# Fitting a minibinder to the helix and strand of a thioesterase

A surface that mixes aromatic rings, charged side chains and exposed backbone sets a binder conflicting tasks: it must cover the greasy patches without leaving polar groups stranded away from water. This site on the Tol-pal system-associated acyl-CoA thioesterase from Pseudomonadota poses that problem across a helix, a strand and nearby loops.

Target sequence: MQGATRGTTGGAGRGAGGEAGAGEGGGRDAFRWPVRVYYEDTDSGGVVYYANYLRFLERARTEWLRALGLEQRALAAEQGVLFAVRRVAVDFLRPARLDDRLEVTAELTRRGRASLELAQEVLRPPEEAPLCRAQVQVACLDAGSLRPRPLPAALLERLA

Starting 63-residue minibinder: SALYEKVGAMGDIEIAKLAEAEGKTVEELFRNVRVEVAPERDADGNPFLILRVNDTEVIVTNN

Predicted starting complex, target first:
């Protein structure tokens, strides 16, 4: 779910109004998280570095879990559960640039016993075509042993 | 964590190399790039990542 590394990224969207993905009656795949592109995210030409797309995708997965009621620090401390990315594949279609307002989606596409597969897109509304599409495999691990373990019941209940 | 940050930087390098080889900017190249990252372990159990940019595969280690 998460990239294993935390950046010093301060979110300019911390006080973002309204809930991302909060719409009732929308499809189950309506989760979106806003991201503003800052100077720190771009090269000298104002184009977002590839590495930062991974960070944007990771933030959206983190917030997707939070919207499901799951706090990753609490999962690790109280249940010994850790999520780790097993694979990410990204097709890049159009670049993001400084000051862009992006929306990063997250949609569960498959649920294994100890894994999740997510489809994600980076969007720049009102443009219809995505900037990139990603497929992400996430493993559920025991935080102590780092071996696969079943998805926590709390998550399964929310995904049902 | 440090591996994933390093793979991000190496991915940017490989994309820039591809753009240069095609005589394009990174922006012009975008429609033709797929990047995949997967963790692996060597024979001694040390973690590494396999980074693939289109048909080019690069091994990313902590060292």
């Amino acid at each position: 779910m998460q990239g294993a590394t935390r950046g010093t990224t301060g979110g300019a969207g911390r006080g973002a109004g309204g809930e991302a993905g909060a719409g009732e009656g929308g499809g189950r795949d309506a989760f979106r998280w806003p991201v503003r592109v800052y100077y720190e995210d771009t090269d000298s030409g104002g184009v977002v570095y590839y590495a930062n797309y991974l960070r944007f995708l990771e933030r959206a997965r983190t917030e997707w879990l939070r919207a499901l009621g799951l706090e990753q620090r609490a999962l690790a401390a109280e249940q010994g559960v850790l999520f780790a990315v097993r694979r990410v594949a990204v097709d890049f279609l159009r670049p993001a640039r400084l000051d862009d307002r992006l929306e990063v989606t997250a949609e569960l596409t498959r649920r294994g016993r100890a894994s999740l597969e997510l489809a994600q897109e980076v969007l720049r509304p009102p443009e219809e075509a995505p900037l990139c599409r990603a497929q992400v495999q996430v493993a559920c691990l025991d935080a102590g042993s780092l071996r696969p373990r079943p998805l926590p019941a709390a998550l399964l209940e929310r995904l049902a | 964590s440090a591996l994933y940050e390093k793979v991000g930087a190496m991915g940017d390098i490989e994309i820039a190399k591809l753009a240069e080889a095609e005589g394009k900017t990174v922006e012009e190249l975008f429609r033709n790039v797929r990047v995949e990252v997967a963790p692996e372990r060597d024979a001694d159990g040390n973690p590494f990542l396999i980074l693939r940019v289109n048909d080019t595969e690069v091994i990313v280690t902590n060292n």

All structures and binding outcomes here are computed predictions, with no experimental measurement behind them. Each mutant is made from, and compared with, the best design so far, called the baseline.

## G8L/G11I

Once G8L/G11I is made, the binder is predicted to grip far more tightly than the starting design, which cannot be placed reliably on the target. In the binder's first helix, Leu8 now rests against target Ala51, Leu54 and Arg55, and Ile11 against Tyr50, Ala51 and Leu54. Replacing glycines plausibly both steadies the helix and buries hydrophobic surface. The pair becomes the baseline.

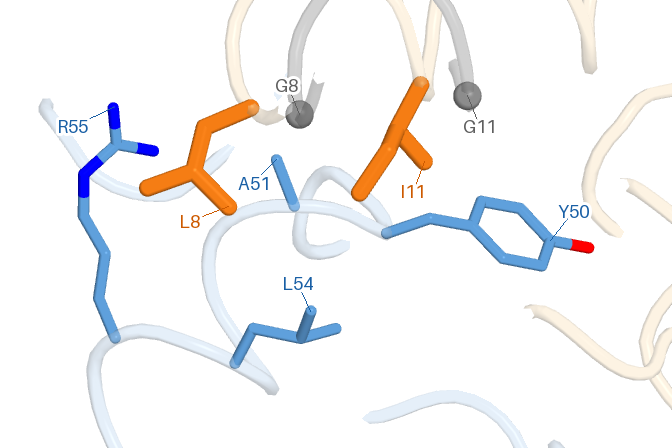
G8L/G11I beside target Tyr50, Ala51, Leu54 and Arg55, with old side chains gray, new ones orange and target residues blue. These views use one predicted model apiece and draw its polar contacts as dashes; the text goes by what most predictions agree on, which may be fewer bonds.

## D12Y/F30Y

Following D12Y/F30Y, the target is expected to be bound far worse. Binder Asp12 hydrogen-bonds to the backbone of target Tyr50 and Ala51, a natural job for a carboxylate at the start of a helix. Tyrosine trades this for a bond to target Asn52. In the binder's loop, Tyr30 keeps phenylalanine's neighbours and bonds to target Tyr53, but binder Ile11 loses Tyr50 and Leu54.

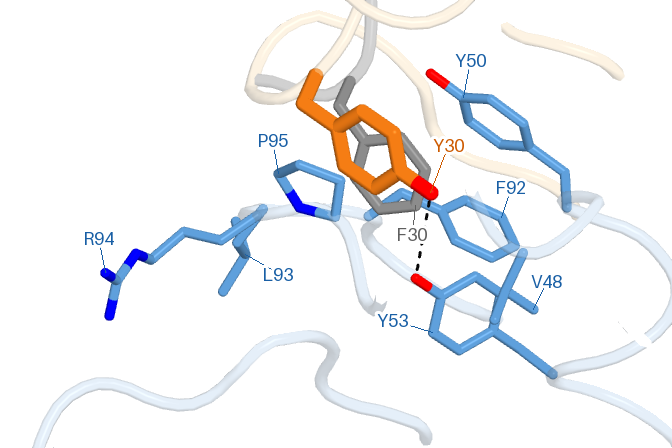
F30Y among target Tyr50, Tyr53, Phe92 and Pro95.

## F30I/V35F

With F30I/V35F, the forecast is a far looser binder. In the baseline, Phe30 nestles among target Tyr50, Tyr53 and Phe92 through Pro95, while strand residue Val35 pairs with the backbone of target Val90 and touches Phe92. The mutant has no dependable modelled placement, so a poor fit of the new shapes is only an inference.

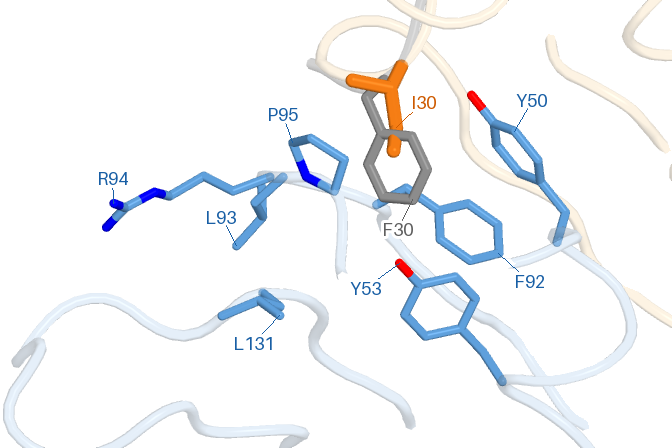
F30I with target Tyr50, Tyr53, Phe92 and Leu131.

## D12N/A38I

Think of D12N/A38I as neutral for predicted binding. Asn12, similar in shape to aspartate but uncharged, keeps the backbone bond to target Ala51 and loses the one to Tyr50. On the binder's strand, Ile38 leans on target Arg87, which alanine only grazes. Small gains and losses may cancel, and the baseline stays.

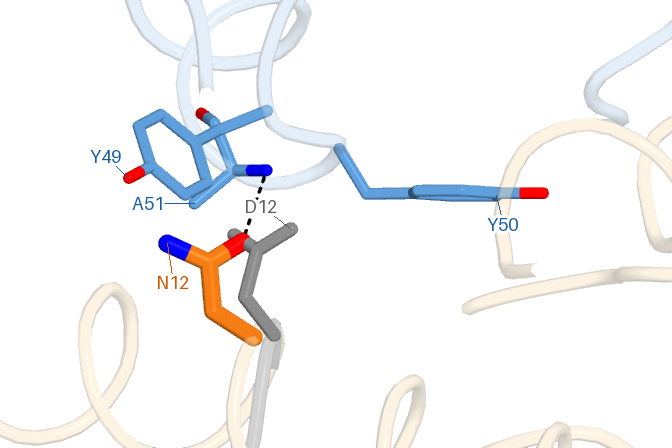
D12N beside target Tyr49, Tyr50 and Ala51.

## D12I/E27W/V35W

D12I/E27W/V35W is a large loss for predicted binding. It removes the hydrogen-bonding group of binder Asp12 and the charge with which loop residue Glu27 pairs with target Arg97, while adding bulk to the strand. No trustworthy complex emerges to show which matters most.

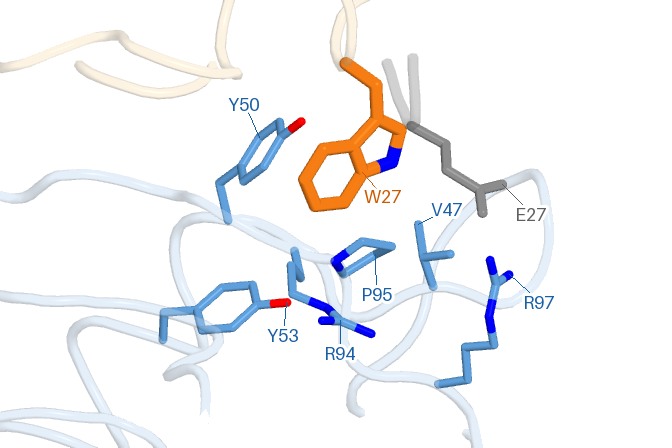
E27W near target Val47, Pro95 and Arg97.

## D12F/P39Q

Introducing D12F/P39Q is predicted to lower binding. Phe12 still touches target Tyr49, but its ring cannot hydrogen-bond to the neighbouring backbone. Gln39, on the binder's strand, gains a backbone bond to target Arg86 in place of proline's packing, which apparently does not compensate.

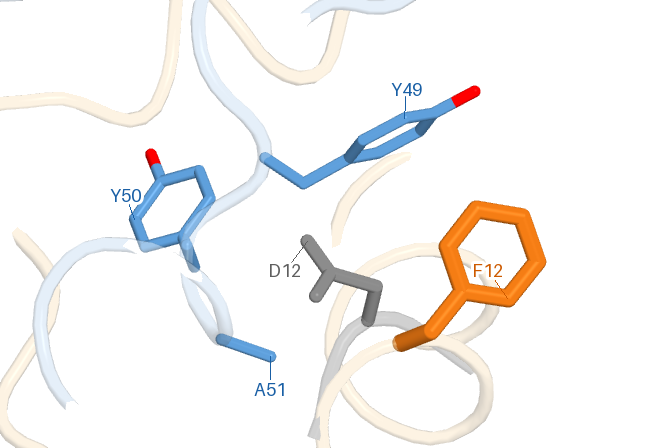
D12F next to target Tyr49, Tyr50 and Ala51.

## F30V/V37A

Once F30V/V37A is made, the modelled grip is looser than the baseline's. Val30 reaches target Leu93, Arg94 and Pro95 but none of the rings that surround Phe30. Binder Ala37 keeps its backbone bond to target Val88 but no longer packs against it. Both smaller side chains probably bury less hydrophobic surface.

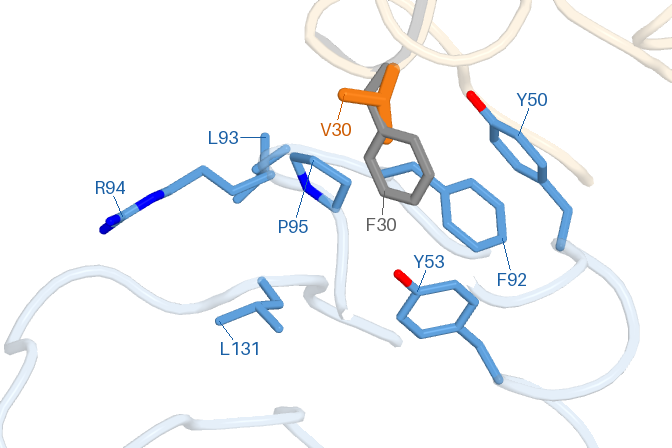
F30V amid target Tyr50, Tyr53 and Phe92 through Pro95.

## D12I/F30Y

Following D12I/F30Y, the target is predicted to be bound less well. Ile12 touches target Tyr49 and Ala51 without aspartate's hydrogen bonds. Tyr30 again bonds to target Tyr53, while binder Ile11 and Glu27 lose touch with Tyr50 and Pro95, respectively. The losses seem to outweigh the added bond.

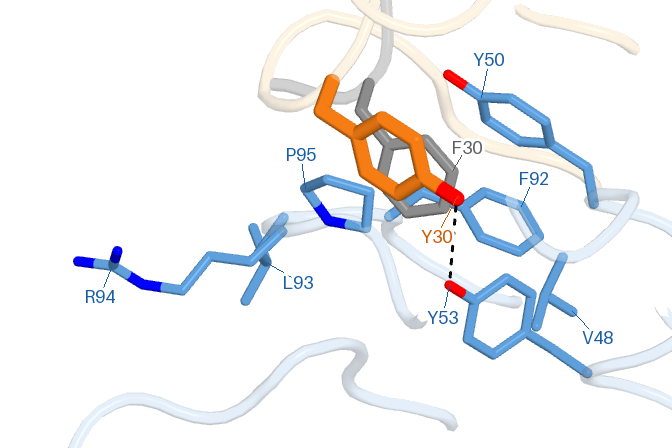
F30Y with target Val48, Tyr50, Tyr53 and Phe92.

## I15V/R31G

For I15V/R31G, the prediction is a tighter binder. Helix residue 15 touches target Tyr50 either way. The clearer change is in the binder's loop, where Arg31 only brushes target Phe92 and Leu93 but Gly31 bonds to them backbone to backbone. Glycine's flexibility may permit the necessary turn. Both replacements enter the baseline.

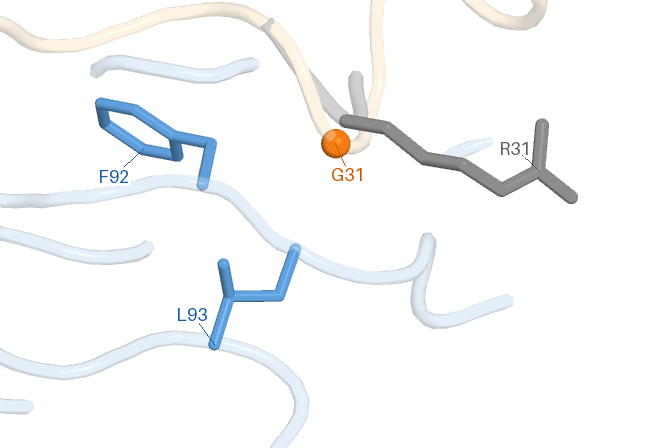
R31G alongside target Phe92 and Leu93.

## V15I/A38I

Think of V15I/A38I as making little difference to computed binding. Ile15 keeps the contact with target Tyr50. Ile38 settles against target Arg87 and binder Glu36 gains a salt bridge there, but binder Val37 and Pro39 lose packing against Val88 and Arg87. The strand seems merely to exchange contacts, and neither replacement is kept.

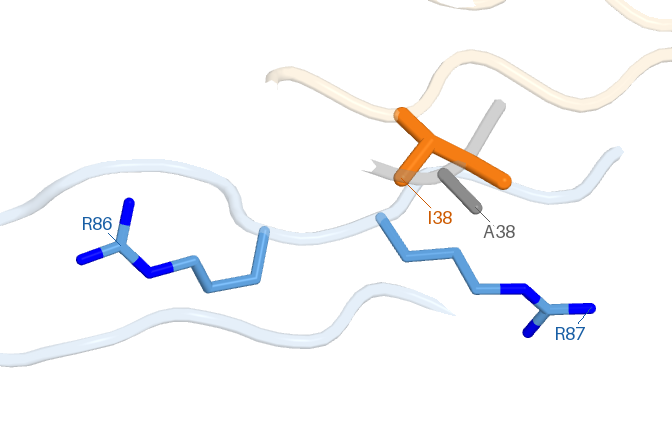
A38I beside target Arg86 and Arg87.

## D12W/E27Y

D12W/E27Y is a heavy loss for modelled binding. Trp12 finds no lasting partner on the target. Tyr27 hydrogen-bonds to target Asp43 and still touches Val47, but gives up the salt bridge to Arg97. Together, these rings appear to be poor substitutes for well-placed carboxylates.

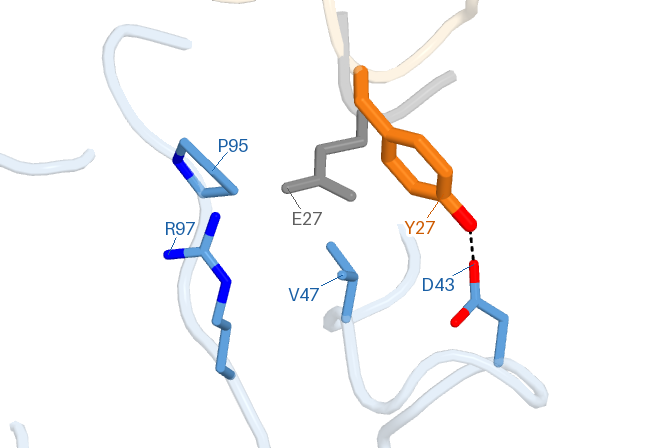
E27Y near target Asp43, Val47 and Arg97.

## V15I/N32T

Introducing V15I/N32T is expected to leave binding intact, and the baseline stands. Ile15 still meets target Tyr50, and loop residue 32 skims target Phe92 as either asparagine or threonine. Restoring isoleucine again costs nothing evident, which suggests that Gly31 supplies the gain in I15V/R31G.

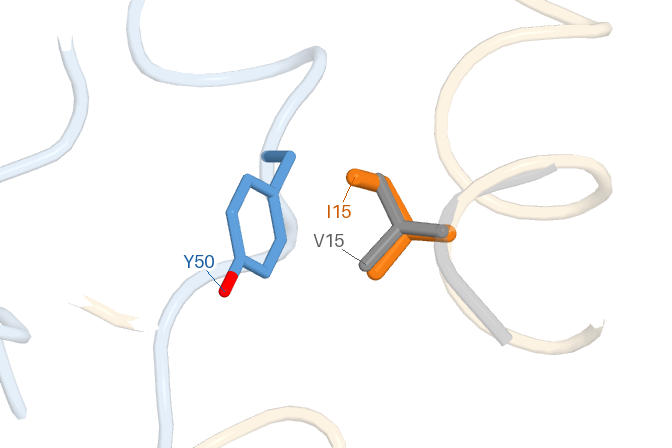
V15I next to target Tyr50.

## E27W/F30M/V35W

Once E27W/F30M/V35W is made, the binder is predicted to hold on far more loosely. Met30 keeps phenylalanine's neighbours, and Trp35 spreads over target Leu54, Val88, Val90 and Phe92. However, Trp27 loses the Arg97 salt bridge without finding another partner, and binder Ile11 loses Leu54, perhaps crowded out by Trp35. Touching more residues need not mean fitting better.

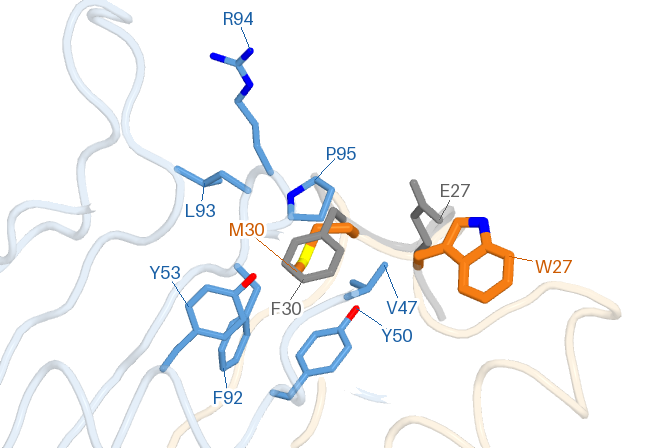
F30M and E27W with target Val47, Tyr50, Tyr53 and Pro95.

## E5Y/A38D

With E5Y/A38D, the forecast is a binder on par with the baseline. In the helix, Tyr5 trades a salt bridge to target Arg55 for a hydrogen bond and packing with Glu58. On the strand, Asp38 gains a salt bridge to target Arg87. These exchanges may balance, and neither is carried forward.

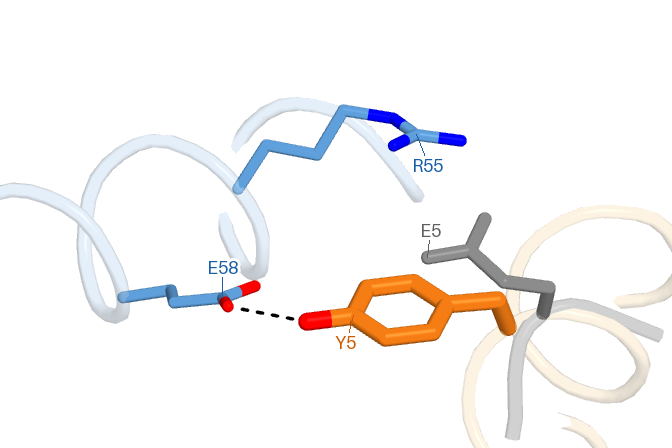
E5Y near target Arg55 and Glu58.

## D12L/F30Y/P39A

Think of D12L/F30Y/P39A as an even trade in predicted binding. Leu12 loses aspartate's hydrogen bonds, but this time Tyr30 bonds to the backbone of target Val48 as well as to Tyr50 and Tyr53. Binder Ala39 adds a backbone bond to target Arg86, and binder Glu40 pairs with Arg87. Losing Asp12 can apparently be offset, though the baseline is unchanged.

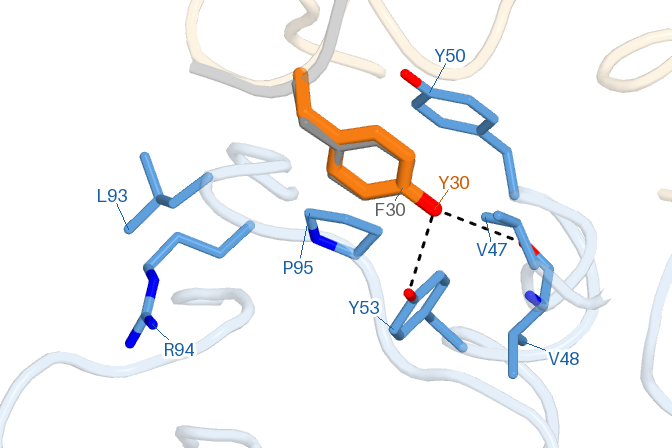
F30Y among target Val47, Val48, Tyr50 and Tyr53.

## V15I/A38I/L49Y

V15I/A38I/L49Y is a gain for predicted binding and becomes the baseline. Ile15 and Ile38 meet target Tyr50 and Arg87 just as in the neutral V15I/A38I mutant, so the difference points to L49Y. Yet binder position 49, on the second strand, has no persistent target contact before or after. The contacts do not explain this gain.

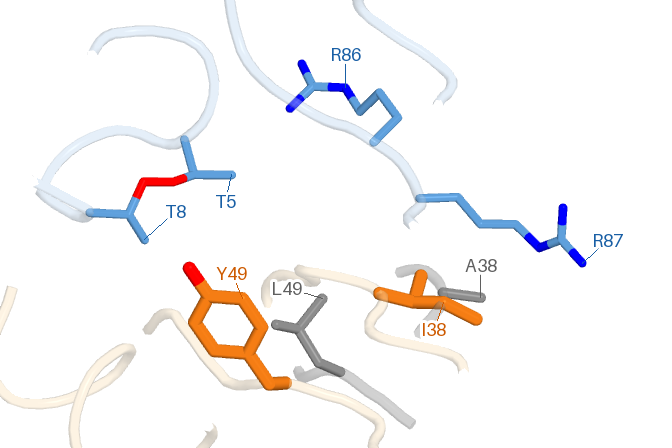
A38I and L49Y with target Thr5, Thr8, Arg86 and Arg87.

## E5Y/D12V/V33N

Introducing E5Y/D12V/V33N sharply lowers computed binding. Tyr5 loses the salt bridge to target Arg55, here with nothing in return, and Val12 touches only target Tyr49. On the binder's strand, Asn33 keeps its backbone bond to target Phe92 but loses valine's packing against that ring and Tyr50. The polar and hydrophobic losses probably add up.

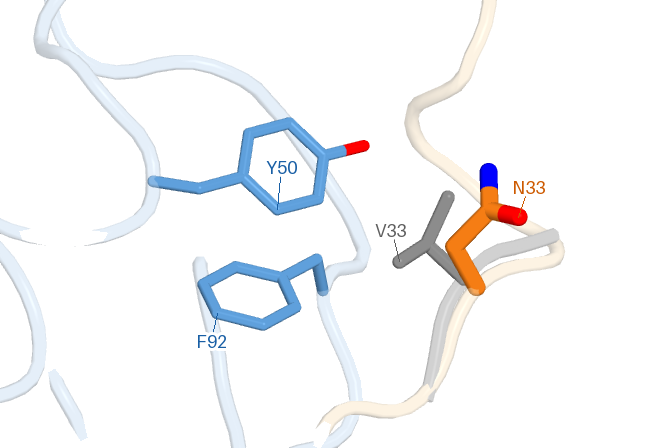
V33N beside target Tyr50 and Phe92.

## A2P/D12E/N32T

Following A2P/D12E/N32T, the target is expected to be bound about as well as by the baseline, which is retained. Glu12 preserves the bonds to the backbone of target Tyr50 and Ala51, suggesting that a longer carboxylate can do the same job. Binder position 2 stays out of regular contact, and Thr32 only grazes target Phe92.

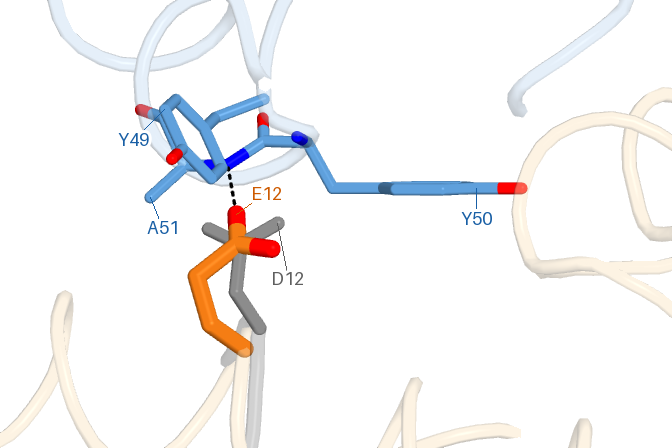
D12E alongside target Tyr49, Tyr50 and Ala51.

## The final design

The best design overall is the V15I/A38I/L49Y mutant, which differs from the start by G8L/G11I/R31G/A38I/L49Y. It has a confidently modelled interface and is predicted to bind far better than the starting design.

Final sequence: SALYEKVLAMIDIEIAKLAEAEGKTVEELFGNVRVEVIPERDADGNPFYILRVNDTEVIVTNN

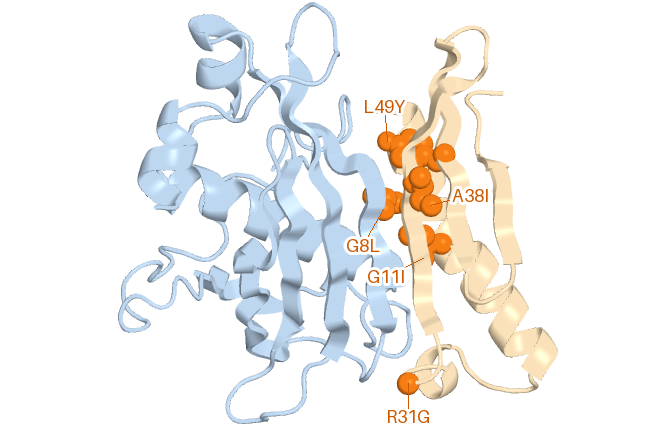
The whole final complex, with the target pale blue, the binder pale orange and side chains that differ from the start as orange spheres.

## What this target wants from a binder

On the binder's helix, the predictions favor aliphatic side chains at 8, 11 and 15, covering target Tyr50, Ala51 and Leu54. Position 12 suits aspartate, glutamate or asparagine, which can hydrogen-bond to the target's backbone. Mutants with hydrophobic or aromatic residues there, always alongside other replacements, fare worse except for one that gains bonds elsewhere.

In the binder's loop, they favor Glu27 facing target Arg97, a ring at 30 among Tyr50, Tyr53 and Phe92, and glycine at 31. Phenylalanine is the dependable ring, while tyrosine's results vary with its companions.

Along the binder's strand, they favor valines at 33, 35 and 37, with backbone pairing to target Phe92, Val90 and Val88. Positions 32 and 38 are tolerant, and binder Tyr49 appears helpful despite having no stable contact. The patterns to avoid, all inferred from combined replacements, are aromatic residues at 27 or 35, nonaromatic ones at 30, and smaller or polar substitutes for the strand's valines.